# A nanobody against an NrtR winged helix domain

Target, an NrtR DNA-binding winged helix domain-containing protein from Actinomycetes: MADVPALPYGHEEIIQLAVATLRADYTLRPDPAGLLPEPFTLRDLQLLHEGVAGVPLPRDTFRRAMEPLLRATGEMVQGAVGKPARLFYRSS

Starting binder, a nanobody (VHH) of 120 residues: EVQLVESGGGLVQAGGSLRLSCAASGFSSSILKATWYRQAPGKEREWVAAIGSGGNTYYADSVKGRFTISRDNSKNTVYLQMNSLKPEDTAVYYCNVLGRVGGGPYSYYWGQGTQVTVSS

In silico complex, binder last:
């Protein structure tokens, strides 16, 4: 995290505001900090967002909110186990 | 036949440098992303560095500022430049890539590993 500029608030309040802002951003957009190497799956994205949120997220709700904001590659990835998954890029 | 061949490991004194290579062959297209992992004896494998298809790079805190991941798409090869090496960097380094064979889906592929030993 970059250095926090001088503000009238206390240090703890500045840290809490930064954390709250980060978490809010992650409810609105897929990986806004660009932490995932592209391309990635929705499962990769959801695990990251759950890590930021600190709680599990409902899978279908997460997909419906985030998938329209991603660019689908049209390509699939086959994991070691399980069904092939779609690969995405962040739009913008 | 798909192959990932890591090379460039060896024995080096603390403070020294090594450049690891991961040469990919047999893939039908350029690899989409690559990740270096390392595993020290008796420890779990840990993530070290990654590079995505757009060229963005990512580093674990323990190596940030010292290691640089890069790629050469014309050679389908991924590199890890390791500077200011420390004894705690001693490990087998593994390359993992997202690649495609023939007309099938993408998959993750692993190299065999290359030993890096940093002496004090």
């Amino acid at each position: 995290m970059a250095d926090v500029p001088a503000l009238p608030y206390g240090h703890e309040e500045i840290i809490q505001l930064a954390v709250a802002t980060l978490r809010a951003d992650y409810t609105l957009r897929p990986d806004p900090a660009g932490l995932l190497p592209e391309p990635f799956t929705l499962r990769d994205l959801q695990l990251l967002h759950e890590g930021v949120a600190g709680v599990p997220l409902p899978r279908d709700t997460f997909r419906r909110a985030m998938e329209p904001l991603l660019r689908a590659t049209g390509e699939m990835v086959q994991g070691a186990v399980g069904k092939p998954a779609r690969l995405f890029y962040r739009s913008s | 036949e798909v192959q990932l061949v890591e090379s460039g490991g060896g024995l080096v004194q603390a403070g020294g440098s090594l450049r690891l290579s991961c040469a990919a062959s047999g893939f039908s297209s350029s690899i989409l992303k690559a990740t270096w992992y390392r595993q020290a004896p008796g420890k779990e494998r840990e993530w070290v560095a990654a590079i995505g298809s757009g060229g963005n790079t990512y580093y674990a805190d323990s190596v940030k500022g010292r290691f640089t991941i890069s790629r050469d798409n014309s050679k389908n090869t991924v590199y890890l430049q390791m500077n200011s090496l420390k004894p705690e960097d001693t490990a087998v380094y593994y390359c993992n890539v997202l690649g495609r064979v023939g007309g099938g889906p993408y998959s993750y592929y692993w190299g065999q590993g290359t030993q890096v030993t940093v002496s004090s």

The site comprised two neighbouring parts of the target: a loop from G34 to F40, and a surface formed by E75, the short strand M76–Q78, P84, L87 and Y89. The binder's CDR1 and CDR2 met mainly the loop, while CDR3 lay along the strand. Numbering is sequential along each chain, rather than by an antibody scheme.

All structures and changes in binding described here were predicted, not measured. Each variant was built on the best design so far, the current lead, and its mutations were discarded unless it became the new lead.

## R100→S + Y108→T

In the binder's CDR3, R100 formed a salt bridge with the target's E75, and Y108 rested against the target's V77. Compared with the starting design, R100→S + Y108→T was predicted to bind far worse. No reliable docking arrangement emerged. Both replacements were probably too short to reach the old partners, but their effects could not be separated.

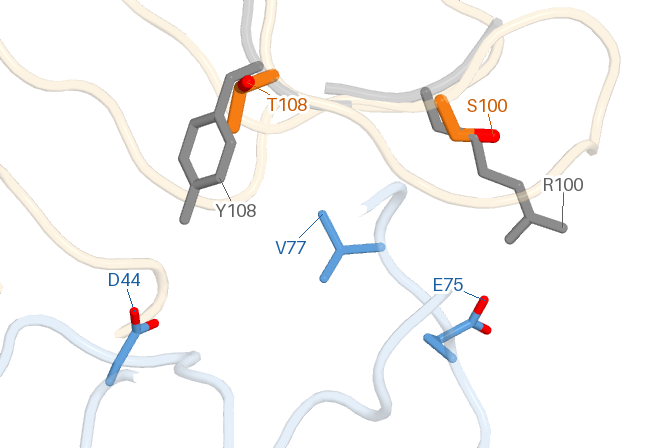
Y108→T and R100→S near the target's D44, E75 and V77, with old side chains gray, new ones orange and target residues blue. Dashes in these pictures mark polar contacts in a single prediction; the discussion ignores those that don't recur across predictions.

## K33→V + S107→D

K33 in CDR1 lay against the target's P37 and hydrogen-bonded to the backbone of P39; S107 in CDR3 only grazed the target's V77 and Q78. With K33→V + S107→D, predicted binding fell sharply. The complex could not be modelled with confidence. Valine lacks lysine's reach and amino group, and both mutations made the binder more negative, which may have suited an acidic site poorly.

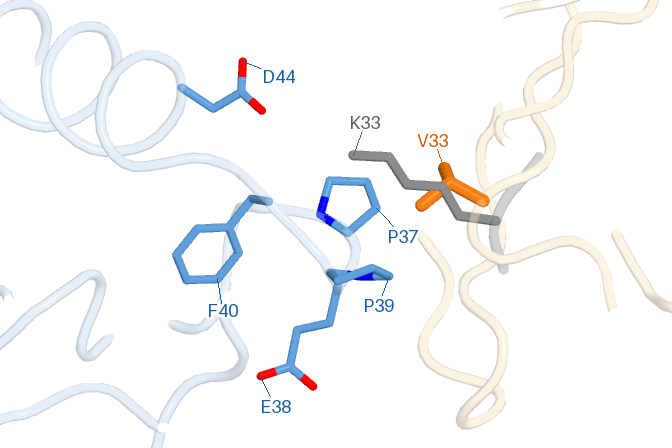
K33→V, laid onto the earlier design's pose, beside the target's P37–F40 and D44.

## S53→N + Y58→F

In CDR2, S53 made a backbone hydrogen bond with the target's E38, and both touched and hydrogen-bonded to Y89. Y58 covered the target's L35–P37 and bonded to the backbone of G34 and L36. Judged against the current lead, S53→N + Y58→F conferred essentially no change in predicted binding. N53 preserved serine's contacts, while F58 kept the packing without the hydrogen bonds, suggesting that the ring mattered more than its hydroxyl.

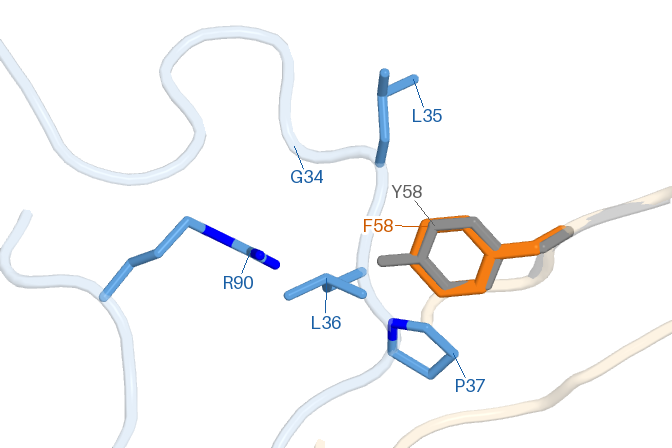
Y58→F beside the target's G34–P37 and R90.

## Y58→D + S107→Q

These mutations replaced the ring over the target's L35–P37 and the serine at the edge of its strand. For predicted binding, Y58→D + S107→Q was strongly detrimental. The binder had no dependable placement. A small carboxylate is a poor partner for nonpolar side chains and backbone carbonyls, so D58 was a plausible cause, although Q107 may have contributed.

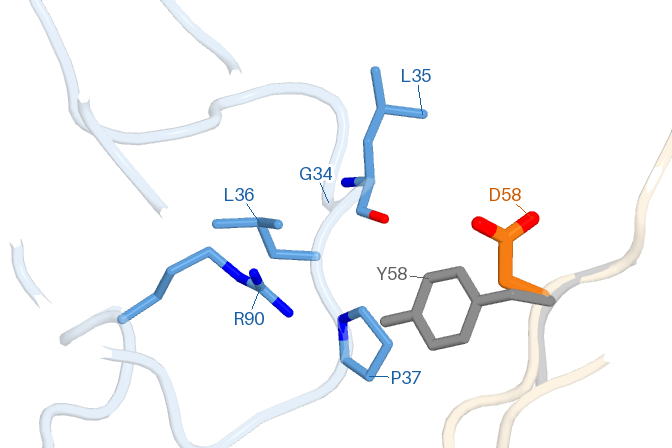
Y58→D, laid onto the earlier design's pose, near the target's G34–P37 and R90.

## L32→Q + G52→N

L32 in CDR1 packed against the target's P39, and G52 in CDR2 lightly brushed P37 and E38. Placed in the current lead, L32→Q + G52→N left predicted binding about where it was. Q32 hardly met the target. N52 and Y58 gained hydrogen bonds to the target's E38 backbone, while S53 lost its bonds to E38 and Y89. Gains and losses apparently balanced.

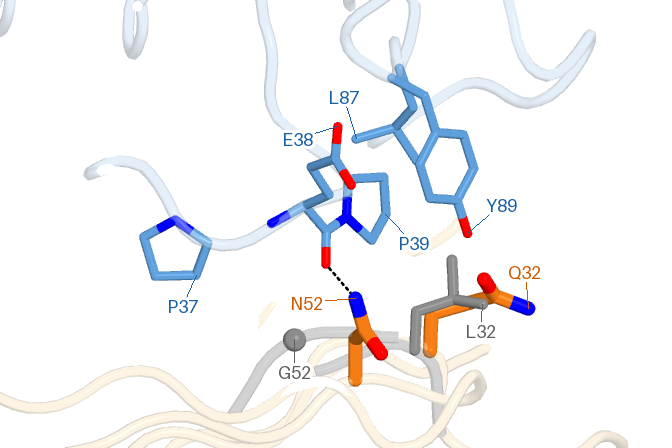
L32→Q and G52→N near the target's P37–P39, L87 and Y89.

## L32→K + P105→L

L32 offered only nonpolar contact with the target's P39, while P105 in CDR3 sat against the target's M76 and Q78. Relative to the current lead, L32→K + P105→L was predicted to bind better, and it became the new lead.

K32 still lay against P39, but also formed a salt bridge with the target's E75 and a hydrogen bond to Y89. Lysine suits such a position because it carries a charge at the end of a hydrocarbon stem. L105 extended proline's packing to the target's P84. Elsewhere in the binder, Y106 gained a hydrogen bond to E75, while R100 lost its salt bridge and S53 its bond to Y89. Either mutation, or both, could have supplied the gain.

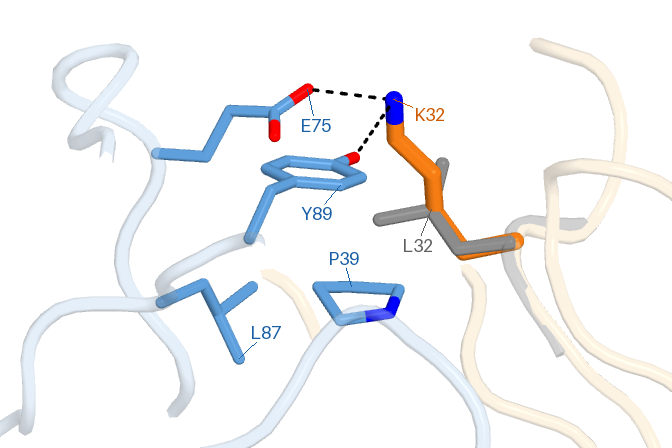
L32→K among the target's P39, E75, L87 and Y89.

## K32→P + L105→P

K32 now engaged the target's P39, E75 and Y89, and L105 its M76, Q78 and P84. With K32→P + L105→P, predicted binding went down. P32 kept only P39, and P105 fell short of P84. The binder's R100 returned to E75, but that evidently did not replace the contacts of the two longer side chains.

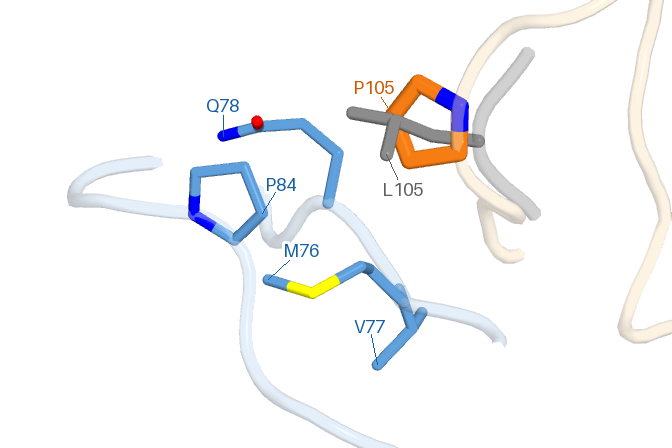
L105→P beside the target's M76–Q78 and P84.

## K32→I + K33→R

The adjacent lysines had different partners on the target: P39, E75 and Y89 for K32, and P37 and the P39 backbone for K33. Judged against the current lead, K32→I + K33→R conferred greatly diminished predicted binding. I32 retained only P39. R33 kept lysine's contacts and added a salt bridge to the target's D44, and R100 regained E75, but some CDR3 packing disappeared. The contacts did not fully explain so large a drop.

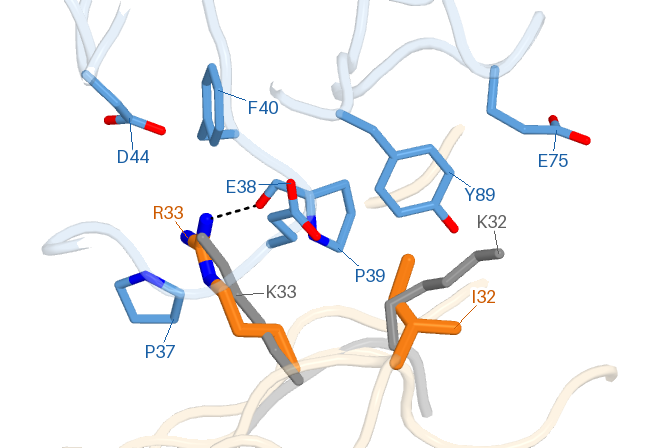
K33→R and K32→I near the target's P37–F40, D44, E75 and Y89.

## K33→S + Y58→D

K33 and Y58 both leaned on the target's P37 and hydrogen-bonded to the surrounding loop backbone. For predicted binding, K33→S + Y58→D was severely detrimental. The model gave no trustworthy complex. Two short polar side chains probably could not cover the proline as the lysine stem and aromatic ring had.

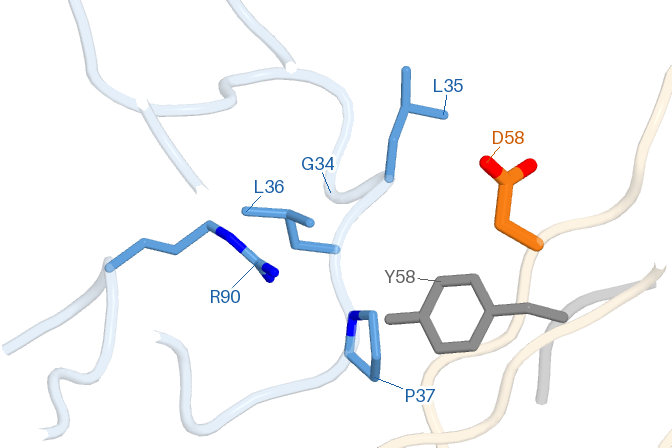
Y58→D near the target's G34–P37 and R90.

## L105→I + Y108→F

L105 spanned the target's M76, Q78 and P84, and Y108 touched V77. Introduced into the current lead, L105→I + Y108→F left predicted binding roughly unchanged. Both replacements kept those contacts, and K33 added a bond to the target's P37 backbone. Nonpolar bulk seemed sufficient at 105, and the hydroxyl dispensable at 108.

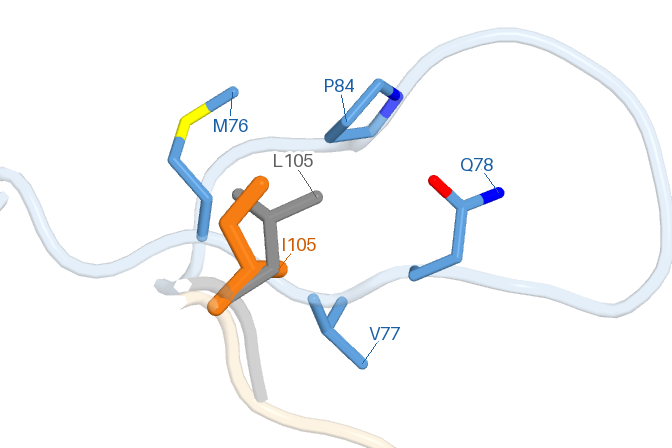
L105→I against the target's M76–Q78 and P84.

## L105→R + Y106→D

Next to L105 and its patch around the target's M76, Y106 paired its backbone with M76 and Q78, packed against E75–V77 and L87, and hydrogen-bonded to E75. Compared with the current lead, L105→R + Y106→D was predicted to be far worse. No convincing binding mode remained. Charges replaced two packing side chains, and D106 may also have been repelled by E75.

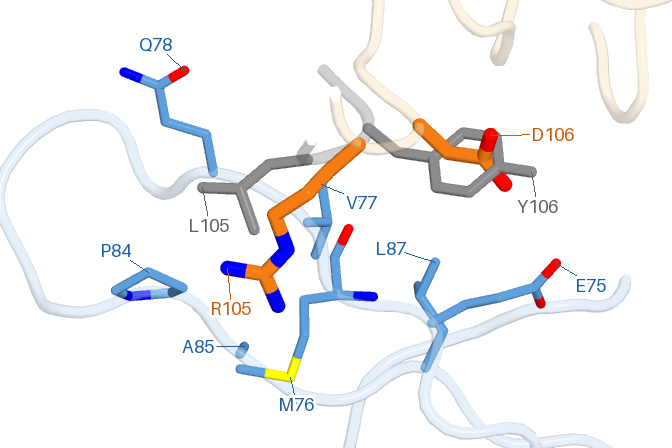
Y106→D and L105→R, laid onto the earlier design's pose, near the target's E75–Q78, P84 and L87.

## A50→L + L105→I

A50 in CDR2 made only glancing contact with the target's P37, while L105 lay over M76, Q78 and P84. With A50→L + L105→I, predicted binding dropped steeply. L50 pressed against P37 and I105 kept leucine's partners, but L98 lost the target's L87 and Y106 its packing on M76. Since I105 had been tolerated alongside F108, crowding by L50 was the likelier cause.

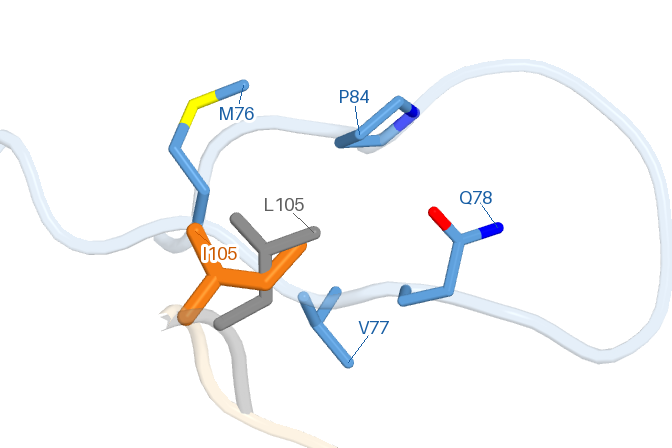
L105→I beside the target's M76–Q78 and P84.

## G52→L + Y106→K

G52 sat at the fringe of the target's P37 and E38, whereas Y106 contacted E75–Q78 and L87. Judged against the current lead, G52→L + Y106→K conferred much weaker predicted binding. The binder's position became uncertain. Position 52 had accepted asparagine, so loss of the ring at 106 was a reasonable suspect, though leucine may also have fitted badly.

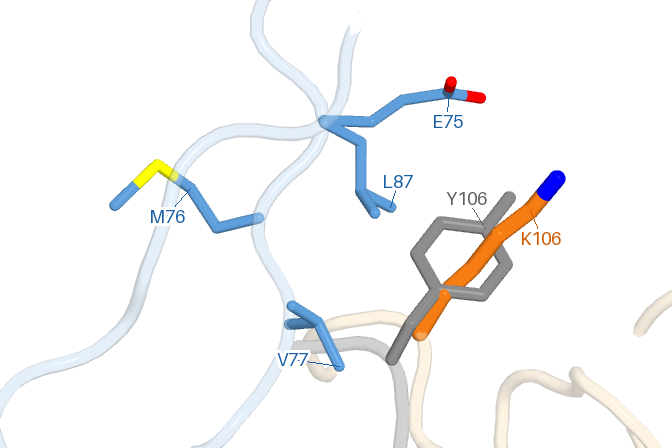
Y106→K, laid onto the earlier design's pose, near the target's E75–V77 and L87.

## G52→A + Y58→L

Both positions faced the target's loop, G52 skimming P37 and E38, and Y58 engaging G34–P37. For predicted binding, G52→A + Y58→L was highly detrimental. A52 scarcely reached E38, L58 retained only P37, and S53 lost its backbone bond to E38. Given the earlier tolerance of phenylalanine, position 58 probably needed a broad ring, beyond mere hydrophobicity.

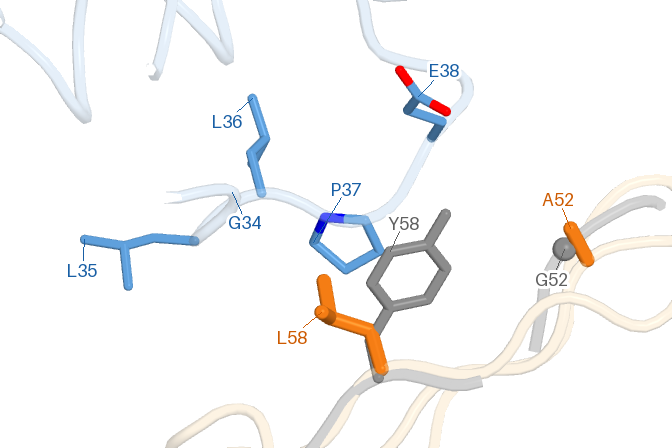
Y58→L and G52→A, with the old binder laid onto the new pose, beside the target's G34–E38.

## K32→G + S53→R

K32 contacted the target's P39, E75 and Y89, while S53 bonded backbone to backbone with E38. Placed in the current lead, K32→G + S53→R shifted predicted binding unfavorably. R53 kept the backbone bond and took over all of lysine's partners, but L105 and Y106 lost their packing on the target's M76. Reaching the same residues from CDR2 was apparently an incomplete substitute.

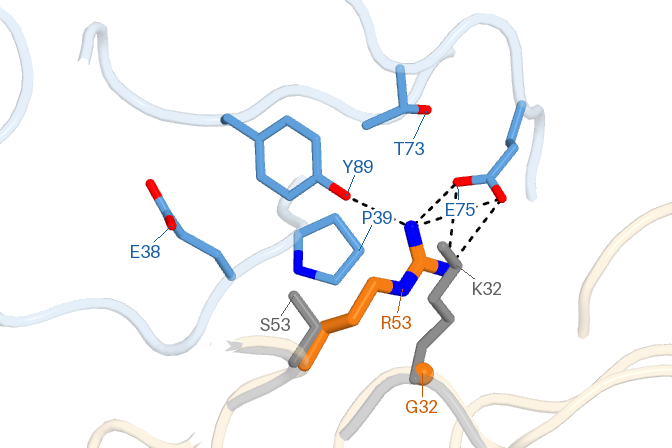
S53→R and K32→G near the target's E38, P39, E75 and Y89.

## Y106→F + Y108→L

Y106 lay along the target's strand and hydrogen-bonded to E75, and Y108 touched V77. Relative to the current lead, Y106→F + Y108→L was predicted to bind worse. F106 preserved the packing and backbone pairing but lacked the bond to E75, and L108 made no lasting contact. Either loss could have accounted for the decline.

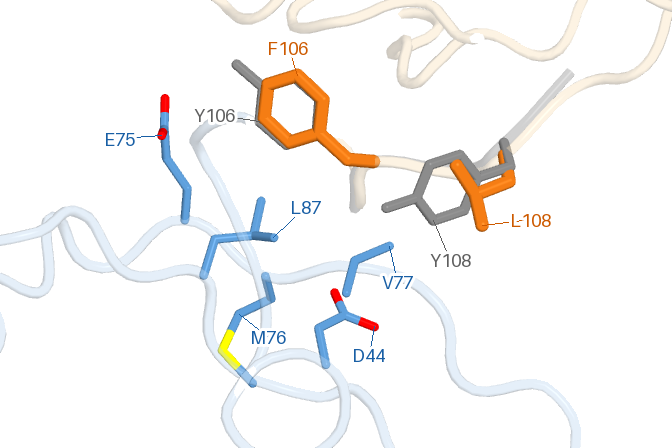
Y106→F and Y108→L near the target's D44, E75–V77 and L87.

## Y58→W + S107→N

Y58 covered the target's L35–P37, while S107 barely met V77 and Q78. With Y58→W + S107→N, predicted binding stayed about level. W58 lay over L36–E38 and bonded to the G34 backbone, N107 packed against Q78, and the binder's W47 reached P37. The bonds from K32 to Y89 and from S53 to E38 were lost, perhaps offsetting these gains. Another aromatic ring thus seemed acceptable at 58.

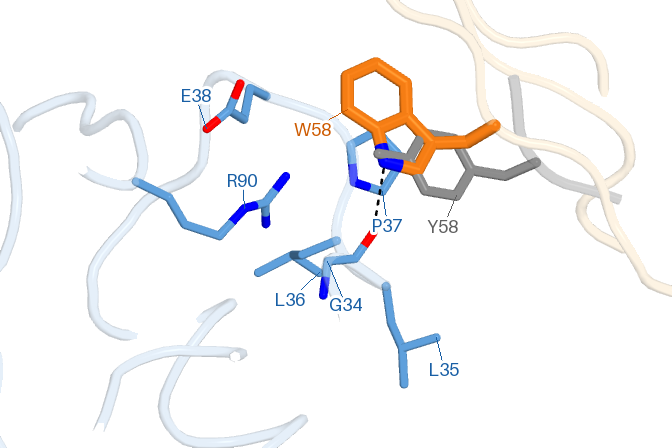
Y58→W beside the target's G34–E38 and R90.

## I31→S + S107→T

I31 in CDR1 had no persistent target contact, and S107 only skirted the target's V77 and Q78. Judged against the current lead, I31→S + S107→T conferred improved predicted binding, and both mutations were carried forward.

T107 hydrogen-bonded to the backbone of Q78. The binder's G104 gained a backbone bond with M76 and L98 regained V77, although Y106 lost its packing on both. Threonine favors extended backbones and may have steadied CDR3 against the strand. S31 remained out of contact, but an indirect contribution could not be excluded.

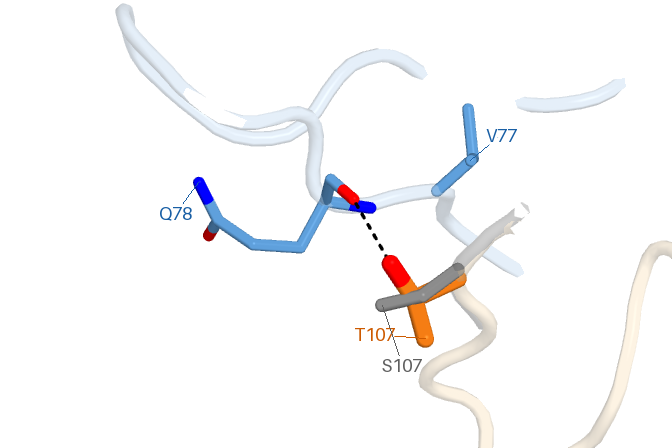
S107→T beside the target's V77 and Q78.

## L105→Y + Y106→K

L105 packed against the target's M76, Q78 and P84; Y106 contacted E75 and L87 and paired with the strand backbone. For predicted binding, L105→Y + Y106→K was markedly detrimental. Y105 kept leucine's contacts and K106 the backbone pairing, but K106 lost L87 and the hydrogen bond to E75. The binder shifted, and K32 lost its partners as R100 returned to E75. A second lysine near E75 may have displaced the first, though Y105 could also have altered the fit.

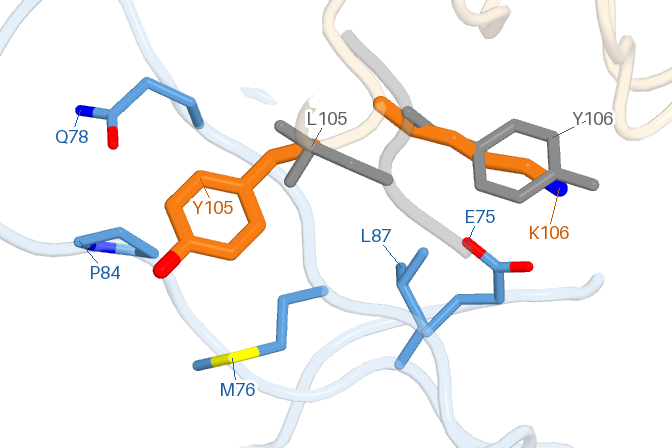
Y106→K and L105→Y, with the old binder laid onto the new pose, near the target's E75, M76, Q78, P84 and L87.

## The final design

The best design overall carried I31→S + L32→K + P105→L + S107→T. It was predicted to bind far better than the start, with moderate confidence in the modelled interface.

Final sequence: EVQLVESGGGLVQAGGSLRLSCAASGFSSSSKKATWYRQAPGKEREWVAAIGSGGNTYYADSVKGRFTISRDNSKNTVYLQMNSLKPEDTAVYYCNVLGRVGGGLYTYYWGQGTQVTVSS

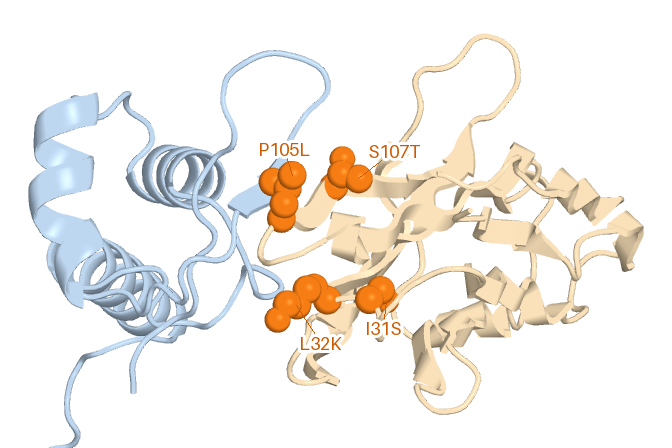
The final complex, with the target pale blue, the binder pale orange and side chains differing from the start as orange spheres.

## What the target favors

On the target's loop, the predictions favor surrounding P37 with an aromatic ring at binder position 58, lysine at 33 and a small residue at 50. Lysine at binder position 32 links the target's P39, E75 and Y89, while the binder's L98 bridges P39, V77 and L87.

Along the target's strand, they favor backbone pairing through binder positions 104 and 106, leucine or isoleucine at 105, tyrosine at 106, threonine at 107 and an aromatic ring at 108.

They disfavor aspartate or leucine at binder position 58, added bulk at 50, replacement of either CDR1 lysine, and a charge at 106. Because every variant paired mutations, these preferences remain inferences. Packing and backbone bonds deserve protection, since new salt bridges repeatedly appeared in variants predicted to bind worse.